# Mutations at the interface of a nanobody and a hemerythrin-like protein

## The starting design

The starting design was a nanobody (VHH) modelled against a hemerythrin-like domain-containing protein from Microvirgula, possibly a single domain of it. All structures and outcomes described here were computed, and none was tested experimentally.

Target sequence: MKRHPLLQSLSREHQPALSLAVRLKRADAGQAVSVFAQLDQPALLTHFEEEERDWLPLLLADDERPLRERTLTEHRQLRAQLAAISDGDSARIADFAAALEAHVRFEERELFPLIERHLPG

Starting nanobody, numbered sequentially along the chain: QVQLQESGGGLVQAGGSLRLSCAASGRTEDIRFMGWFRQAPGTEREFVAAIKIRSGKTYYADSVKGRFTISIDKAKNTVYLQMNSLKPEDTAVYYCAALEISGEGPTSFYWGQGTQVTVSS

Modelled complex:
Amino acid sequence: MKRHPLLQSLSREHQPALSLAVRLKRADAGQAVSVFAQLDQPALLTHFEEEERDWLPLLLADDERPLRERTLTEHRQLRAQLAAISDGDSARIADFAAALEAHVRFEERELFPLIERHLPG
Amino acid sequence: QVQLQESGGGLVQAGGSLRLSCAASGRTEDIRFMGWFRQAPGTEREFVAAIKIRSGKTYYADSVKGRFTISIDKAKNTVYLQMNSLKPEDTAVYYCAALEISGEGPTSFYWGQGTQVTVSS
Repeated sequence: MKRHPLLQSLSREHQPALSLAVRLKRADAGQAVSVFAQLDQPALLTHFEEEERDWLPLLLADDERPLRERTLTEHRQLRAQLAAISDGDSARIADFAAALEAHVRFEERELFPLIERHLPG
Repeated sequence: QVQLQESGGGLVQAGGSLRLSCAASGRTEDIRFMGWFRQAPGTEREFVAAIKIRSGKTYYADSVKGRFTISIDKAKNTVYLQMNSLKPEDTAVYYCAALEISGEGPTSFYWGQGTQVTVSS
């Protein structure tokens, strides 16, 4: 399915994030830290900020609020996990990888289609 | 309340150029995106190009990339669409659009009246 042009850059950013998450899930303990170090954390955090600033405000209807709140909740969780891992808690990498993969899939499968209903064309 | 006024349409031969303008007036402070859509007879309205007002980031449909350029004059609240290398398939009514995102009220799309672009072979 073709993504709306206004969301294409965000959707492209999902590809390396998903690839990294899958690699992290498959990594053993020795590899996980080095794979995690390849994550562009500033880009991921900027990605969350763009969604929160530009797109989540479209979702004001009562039946849209669950997806908006889920997005905000998952962004908070992922930010907290990133902070903990960056502070040395490498045991959290596996949970972060699972959460990141699930979050990217949720955005592509549920959040972005909901946003697209607000966009013409 | 936002009003959009398009201008610059007309008849042009294939390979030629046109520049469309869209001036926004009224309460424009919450407009996040401005852009252009087009509709040919018997088709759905399709996205052409958009620009984020604050950042100037631009977005293009694949069919117009490299040929069309969107720009903004913030002082005049006016966006422009420079259309080069025009083809007969670019023939359509072009509509200016603005997306208002306020965070407190409903998200609104505002539409201009449309301007006809006809590209003759």

In CDR1, Arg32 formed a salt bridge with target Asp54 and a hydrogen bond to the backbone of target Arg53, while Phe33 lay against target Leu6 and Trp55. In CDR2, Lys52 paired with target Glu50 and Asp54, close to the like-charged Arg53, and Tyr59 met target Leu6. In CDR3, Ile101 and Thr107 covered target Leu58, and Phe109 joined framework Phe37 and Trp111 around target Pro120. Framework Phe47 rested on target Pro5 and Leu6.

Each trial mutated the best nanobody so far, termed the reference, and was compared with it.

## Trial 1: Lys57Arg

With Lys57Arg, the nanobody was predicted to grip the target less well. Lys57, in CDR2, had hydrogen-bonded to target Ser9, whereas the mutant could not be placed reliably. Arginine retains the positive charge, so its broader tip may have been the difficulty.

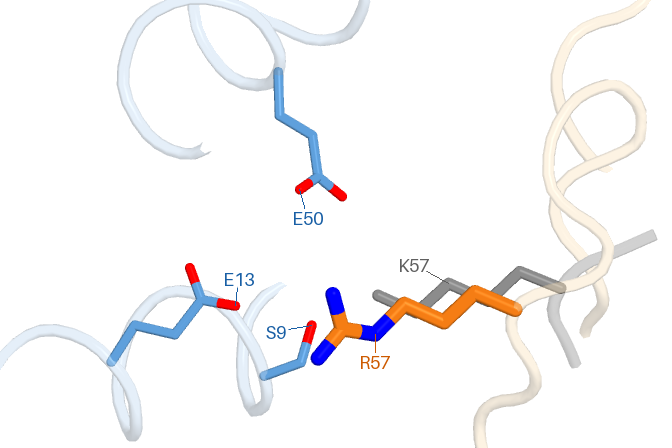
Lys57Arg near target Ser9, Glu13 and Glu50, with the old side chain gray, the new one orange and target residues blue. In every panel, a dashed line is a polar contact in that particular model; a bond that most other predictions lack is treated as absent in the text.

## Trial 2: Lys52Val

Lys52Val pushed predicted binding downward. Valine could not replace the lysine's salt bridges to target Glu50 and Asp54, and no dependable binding mode emerged. In this background, the charge pairs may have helped to position the nanobody.

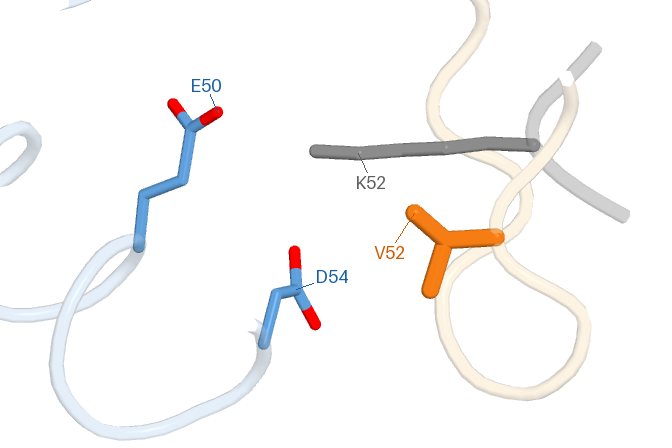
Lys52Val beside target Glu50 and Asp54.

## Trial 3: Ile101Val + Phe109Asn

Together, Ile101Val + Phe109Asn were expected to improve binding, and this design became the reference. In CDR3, Val101 kept contact with target Pro57 and Leu58 but not Asp54, and Asn109 kept target Pro120 but not Leu119. Binder Thr107 gained a hydrogen bond to target His118, while Phe47 lost target Leu6. Smaller side chains may have let the loop settle differently, though neither mutation could be credited alone.

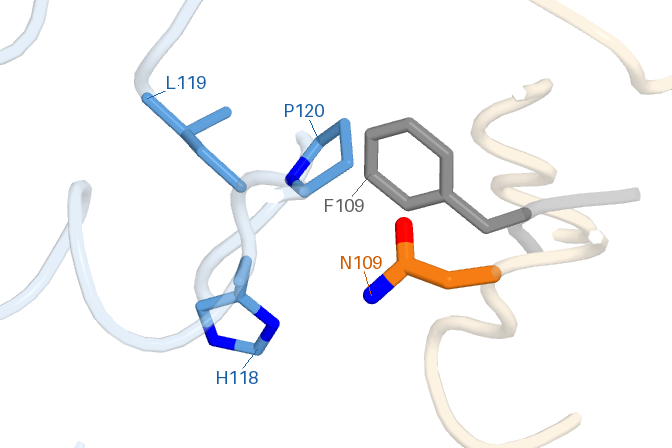
Phe109Asn beside target His118, Leu119 and Pro120.

## Trial 4: Arg32Glu + Leu99Trp

With Arg32Glu + Leu99Trp, the predicted grip was far weaker. In the reference, Arg32 only grazed target Arg53, Asp54 and Pro57, as did CDR3 Leu99 at target Leu58 and His118 to Pro120. The mutant's placement was uncertain. Glutamate could have repelled target Asp54, or tryptophan crowded the interface, but these effects were not separated.

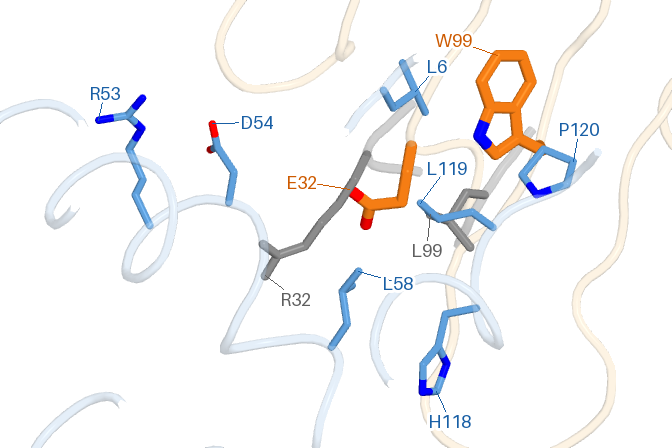
Arg32Glu + Leu99Trp with target Arg53, Asp54, Leu58 and His118 to Pro120.

## Trial 5: Lys52Val

Made in the current reference, Lys52Val moved predicted binding upward and was retained. Here Lys52 had bridged only to target Asp54, while still lying near target Arg53. Valine stayed against Asp54 without that like-charge repulsion. Binder Tyr59 gained a hydrogen bond to target Glu50 and contact with Trp55; binder Phe47 regained target Leu6, although Val101 lost target Leu58. The contrast with trial 2 suggested that the lysine had become dispensable once CDR3 changed.

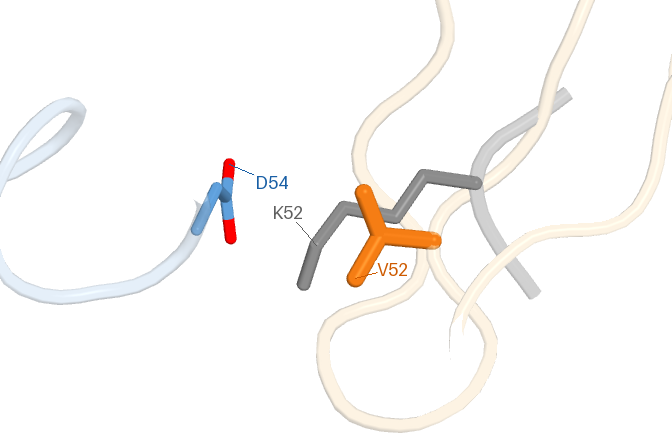
Lys52Val beside target Asp54.

## Trial 6: Thr107Val

Thr107Val was expected to leave binding about the same. Replacing the hydroxyl with a methyl removed the hydrogen bond to target His118, but valine still touched that residue and reached target Leu58. New hydrogen bonds from binder Arg32 and Asn109 to the target backbone may have compensated. The reference kept threonine.

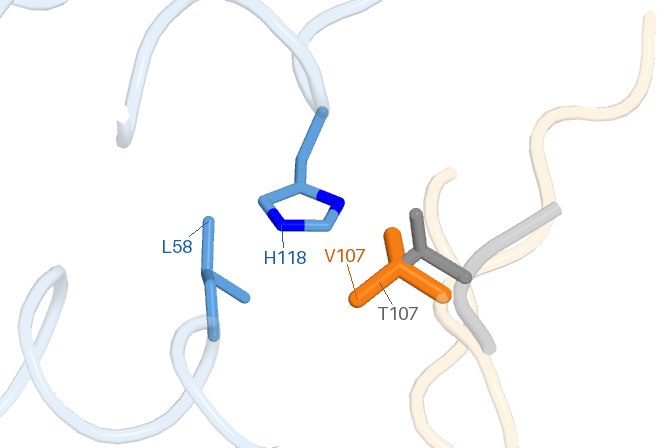
Thr107Val beside target Leu58 and His118.

## Trial 7: Gly103Ser

With Gly103Ser, the modelled grip was much as before, and glycine was kept. Either residue at this CDR3 position merely brushed target Leu60, so the added hydroxyl apparently had little to engage.

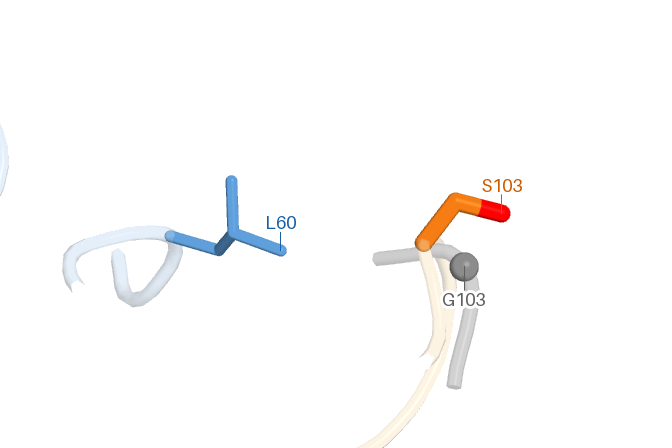
Gly103Ser near target Leu60.

## Trial 8: Asn109Met

Asn109Met drove predicted binding sharply downward. Asn109 had rested against target Pro120, whereas the methionine variant had no reliable placement. Although a nonpolar residue might seem to suit proline, this site appeared to prefer the shorter, polar side chain.

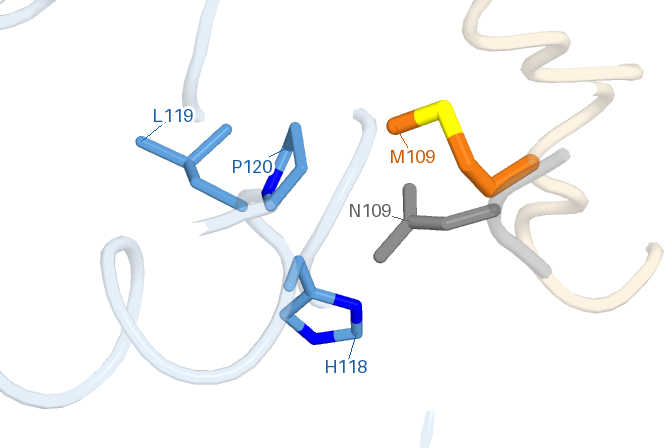
Asn109Met near target His118, Leu119 and Pro120.

## Trial 9: Glu104Tyr + Asn109Tyr

Glu104Tyr + Asn109Tyr was expected to compromise binding severely. CDR3 position 104 made no lasting target contact before or after. Tyr109 extended from target Pro120 to Leu119 and His118, hydrogen-bonding to the latter's backbone, and binder Val101 regained target Leu58. These added contacts did not explain the decline. It agreed with the other results for large residues at 109, but Glu104Tyr could also have contributed.

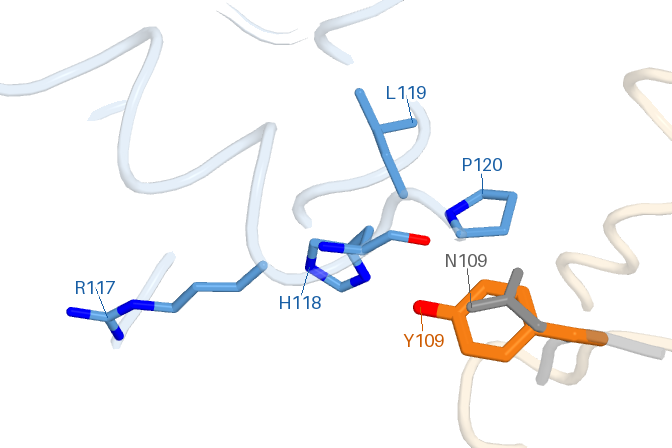
Asn109Tyr beside target Arg117, His118, Leu119 and Pro120.

## Trial 10: Val101Glu

With Val101Glu, the nanobody was predicted to hold the target about equally well. Val101 had lightly touched target Pro57, Leu58 and Leu60, and the longer glutamate lay against both leucines. Burying some of its charge may have offset the closer fit. Valine remained in the reference.

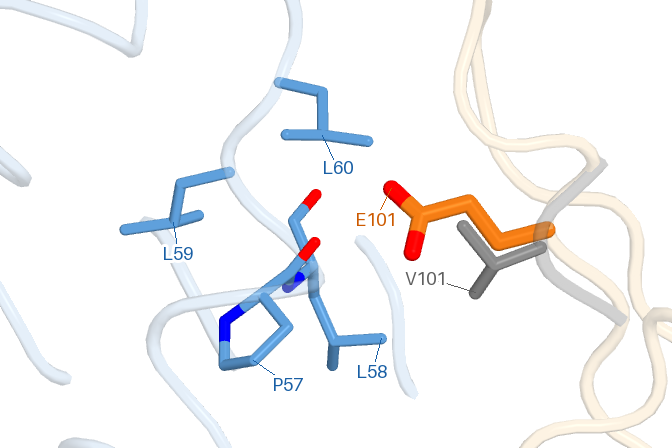
Val101Glu beside target Pro57, Leu58, Leu59 and Leu60.

## Trial 11: Phe33Leu

Phe33Leu raised predicted binding and was carried forward. The phenylalanine had lain against target Asp54 and Trp55, whereas leucine contacted target Leu6 and Trp55. A smaller aliphatic side chain probably fitted this hydrophobic patch more comfortably, without pressing on the aspartate.

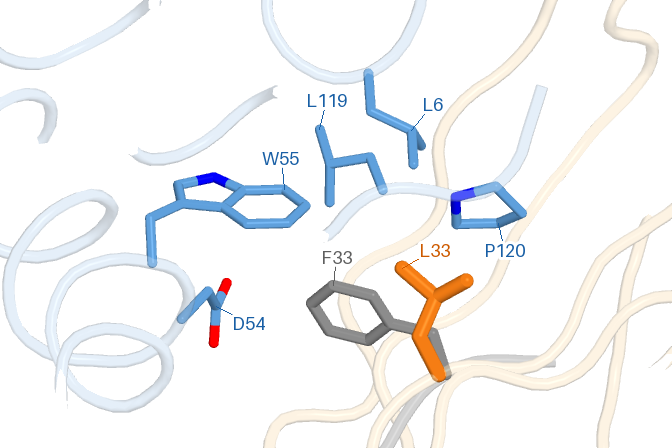
Phe33Leu among target Leu6, Asp54, Trp55, Leu119 and Pro120.

## Trial 12: Leu33Val

Leu33Val was expected to have little effect on binding, and leucine was kept. Valine retained target Trp55 but lost Leu6, while binder Val52 also came against the tryptophan. Covering Trp55 with aliphatic groups thus seemed more important than reaching Leu6 from this position.

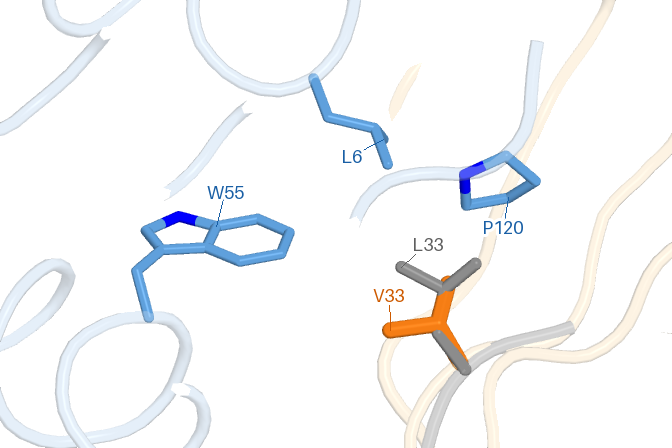
Leu33Val near target Leu6, Trp55 and Pro120.

## Trial 13: Val52Trp

With Val52Trp, the computed grip was essentially unchanged, so valine stayed. Tryptophan reached beyond target Asp54 to Trp55 and Leu58, but binder Leu33 lost target Leu6 and Trp55. The two binder positions appeared to compete for the same surface.

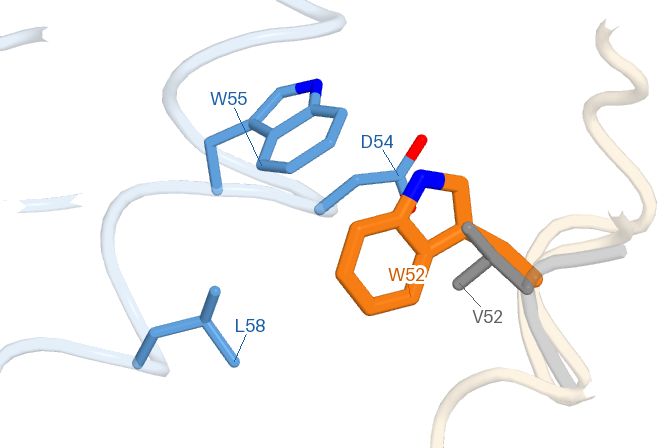
Val52Trp beside target Asp54, Trp55 and Leu58.

## Trial 14: Ser55Gln

Ser55Gln lowered predicted binding and was not retained. Ser55, in CDR2, had touched target Arg53 and hydrogen-bonded to target Asp54. Glutamine kept only the Arg53 contact, probably being too long to reproduce the bond. A new contact between binder Arg32 and target Pro57 did not make up the loss.

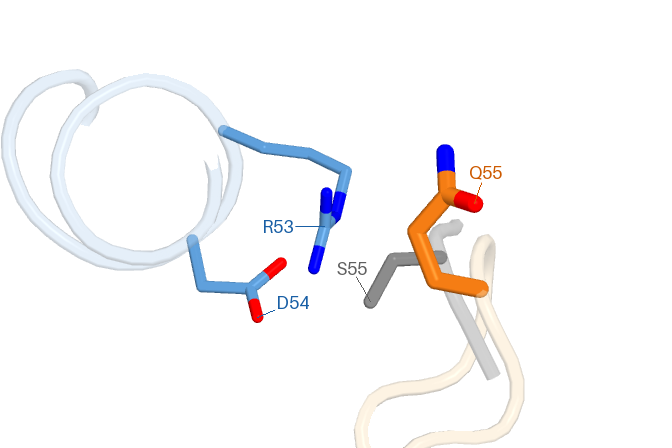
Ser55Gln beside target Arg53 and Asp54.

## Trial 15: Gly103Ser + Ser108Asn

Gly103Ser + Ser108Asn was expected to leave binding largely unaffected, and neither mutation was kept. Ser103 now rested against target Leu60, while CDR3 position 108 remained without a persistent partner. Binder Arg32 and Leu99 gained target Leu58 and His118, respectively, to no evident benefit.

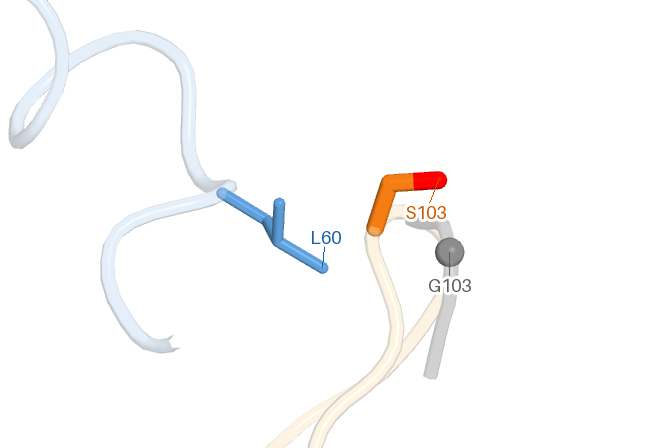
Gly103Ser near target Leu60, with the previous binder superimposed on the new pose.

## Trial 16: Leu99Asn

With Leu99Asn, the nanobody was predicted to grip more tightly, and the mutation was retained. Leucine had contacted target Leu58, whereas asparagine hydrogen-bonded to the backbone of target His118. Binder Arg32 took over the Leu58 contact, and binder Leu33 and Ala50 gained target Pro120 and Leu6, respectively. The small amide plausibly satisfied an exposed backbone group while letting its neighbours close in.

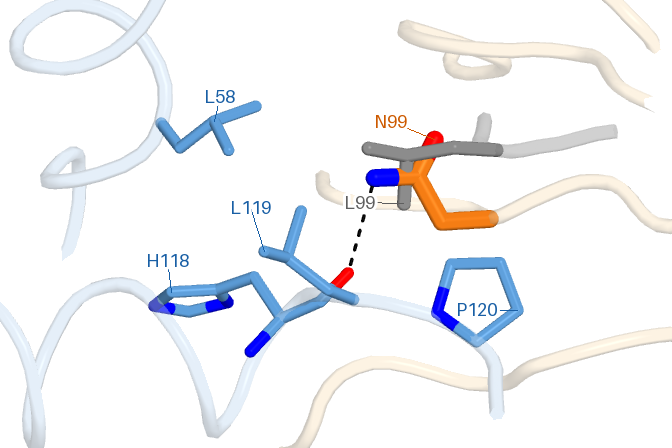
Leu99Asn near target Leu58, His118, Leu119 and Pro120.

## The final design and what the target favored

The best design combined Phe33Leu + Lys52Val + Leu99Asn + Ile101Val + Phe109Asn. It was predicted to bind far better than the starting nanobody, with a confidently modelled interface.

Final sequence: QVQLQESGGGLVQAGGSLRLSCAASGRTEDIRLMGWFRQAPGTEREFVAAIVIRSGKTYYADSVKGRFTISIDKAKNTVYLQMNSLKPEDTAVYYCAANEVSGEGPTSNYWGQGTQVTVSS

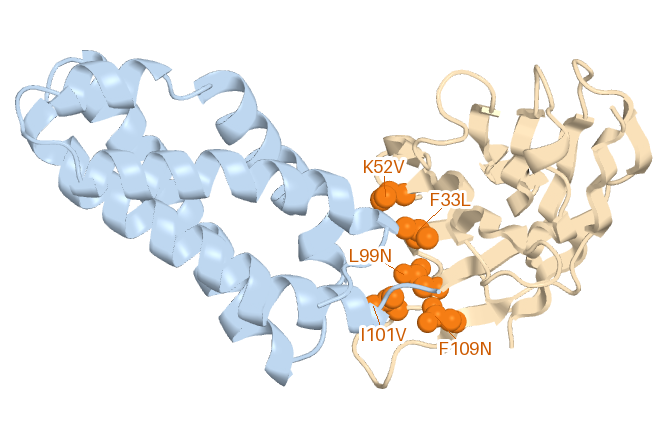
The final complex, with the target pale blue, the binder pale orange and side chains differing from the start as orange spheres.

The predictions favored nonpolar cover for the target's Leu6, Trp55 and Pro120. This came from a modest aliphatic residue at binder position 33, supported by Phe37, Phe47, Tyr59 and Trp111. Target Glu50 and Asp54 were well served by neutral hydrogen-bond donors, binder Ser55 and Tyr59, and position 52 preferred valine to lysine only after CDR3 had changed. Around target His118 and Pro120, the predictions favored short, polar asparagines at binder positions 99 and 109. Positions 101, 103 and 107 tolerated the alternatives tried.

The changes to avoid were methionine at binder position 109, glutamine at 55 and, at least in the starting background, arginine at 57. Arg32Glu + Leu99Trp and Glu104Tyr + Asn109Tyr were strongly disfavored as pairs. Overall, predicted binding benefited from compact side chains with well-placed hydrogen bonds, and no trial that added bulk improved it.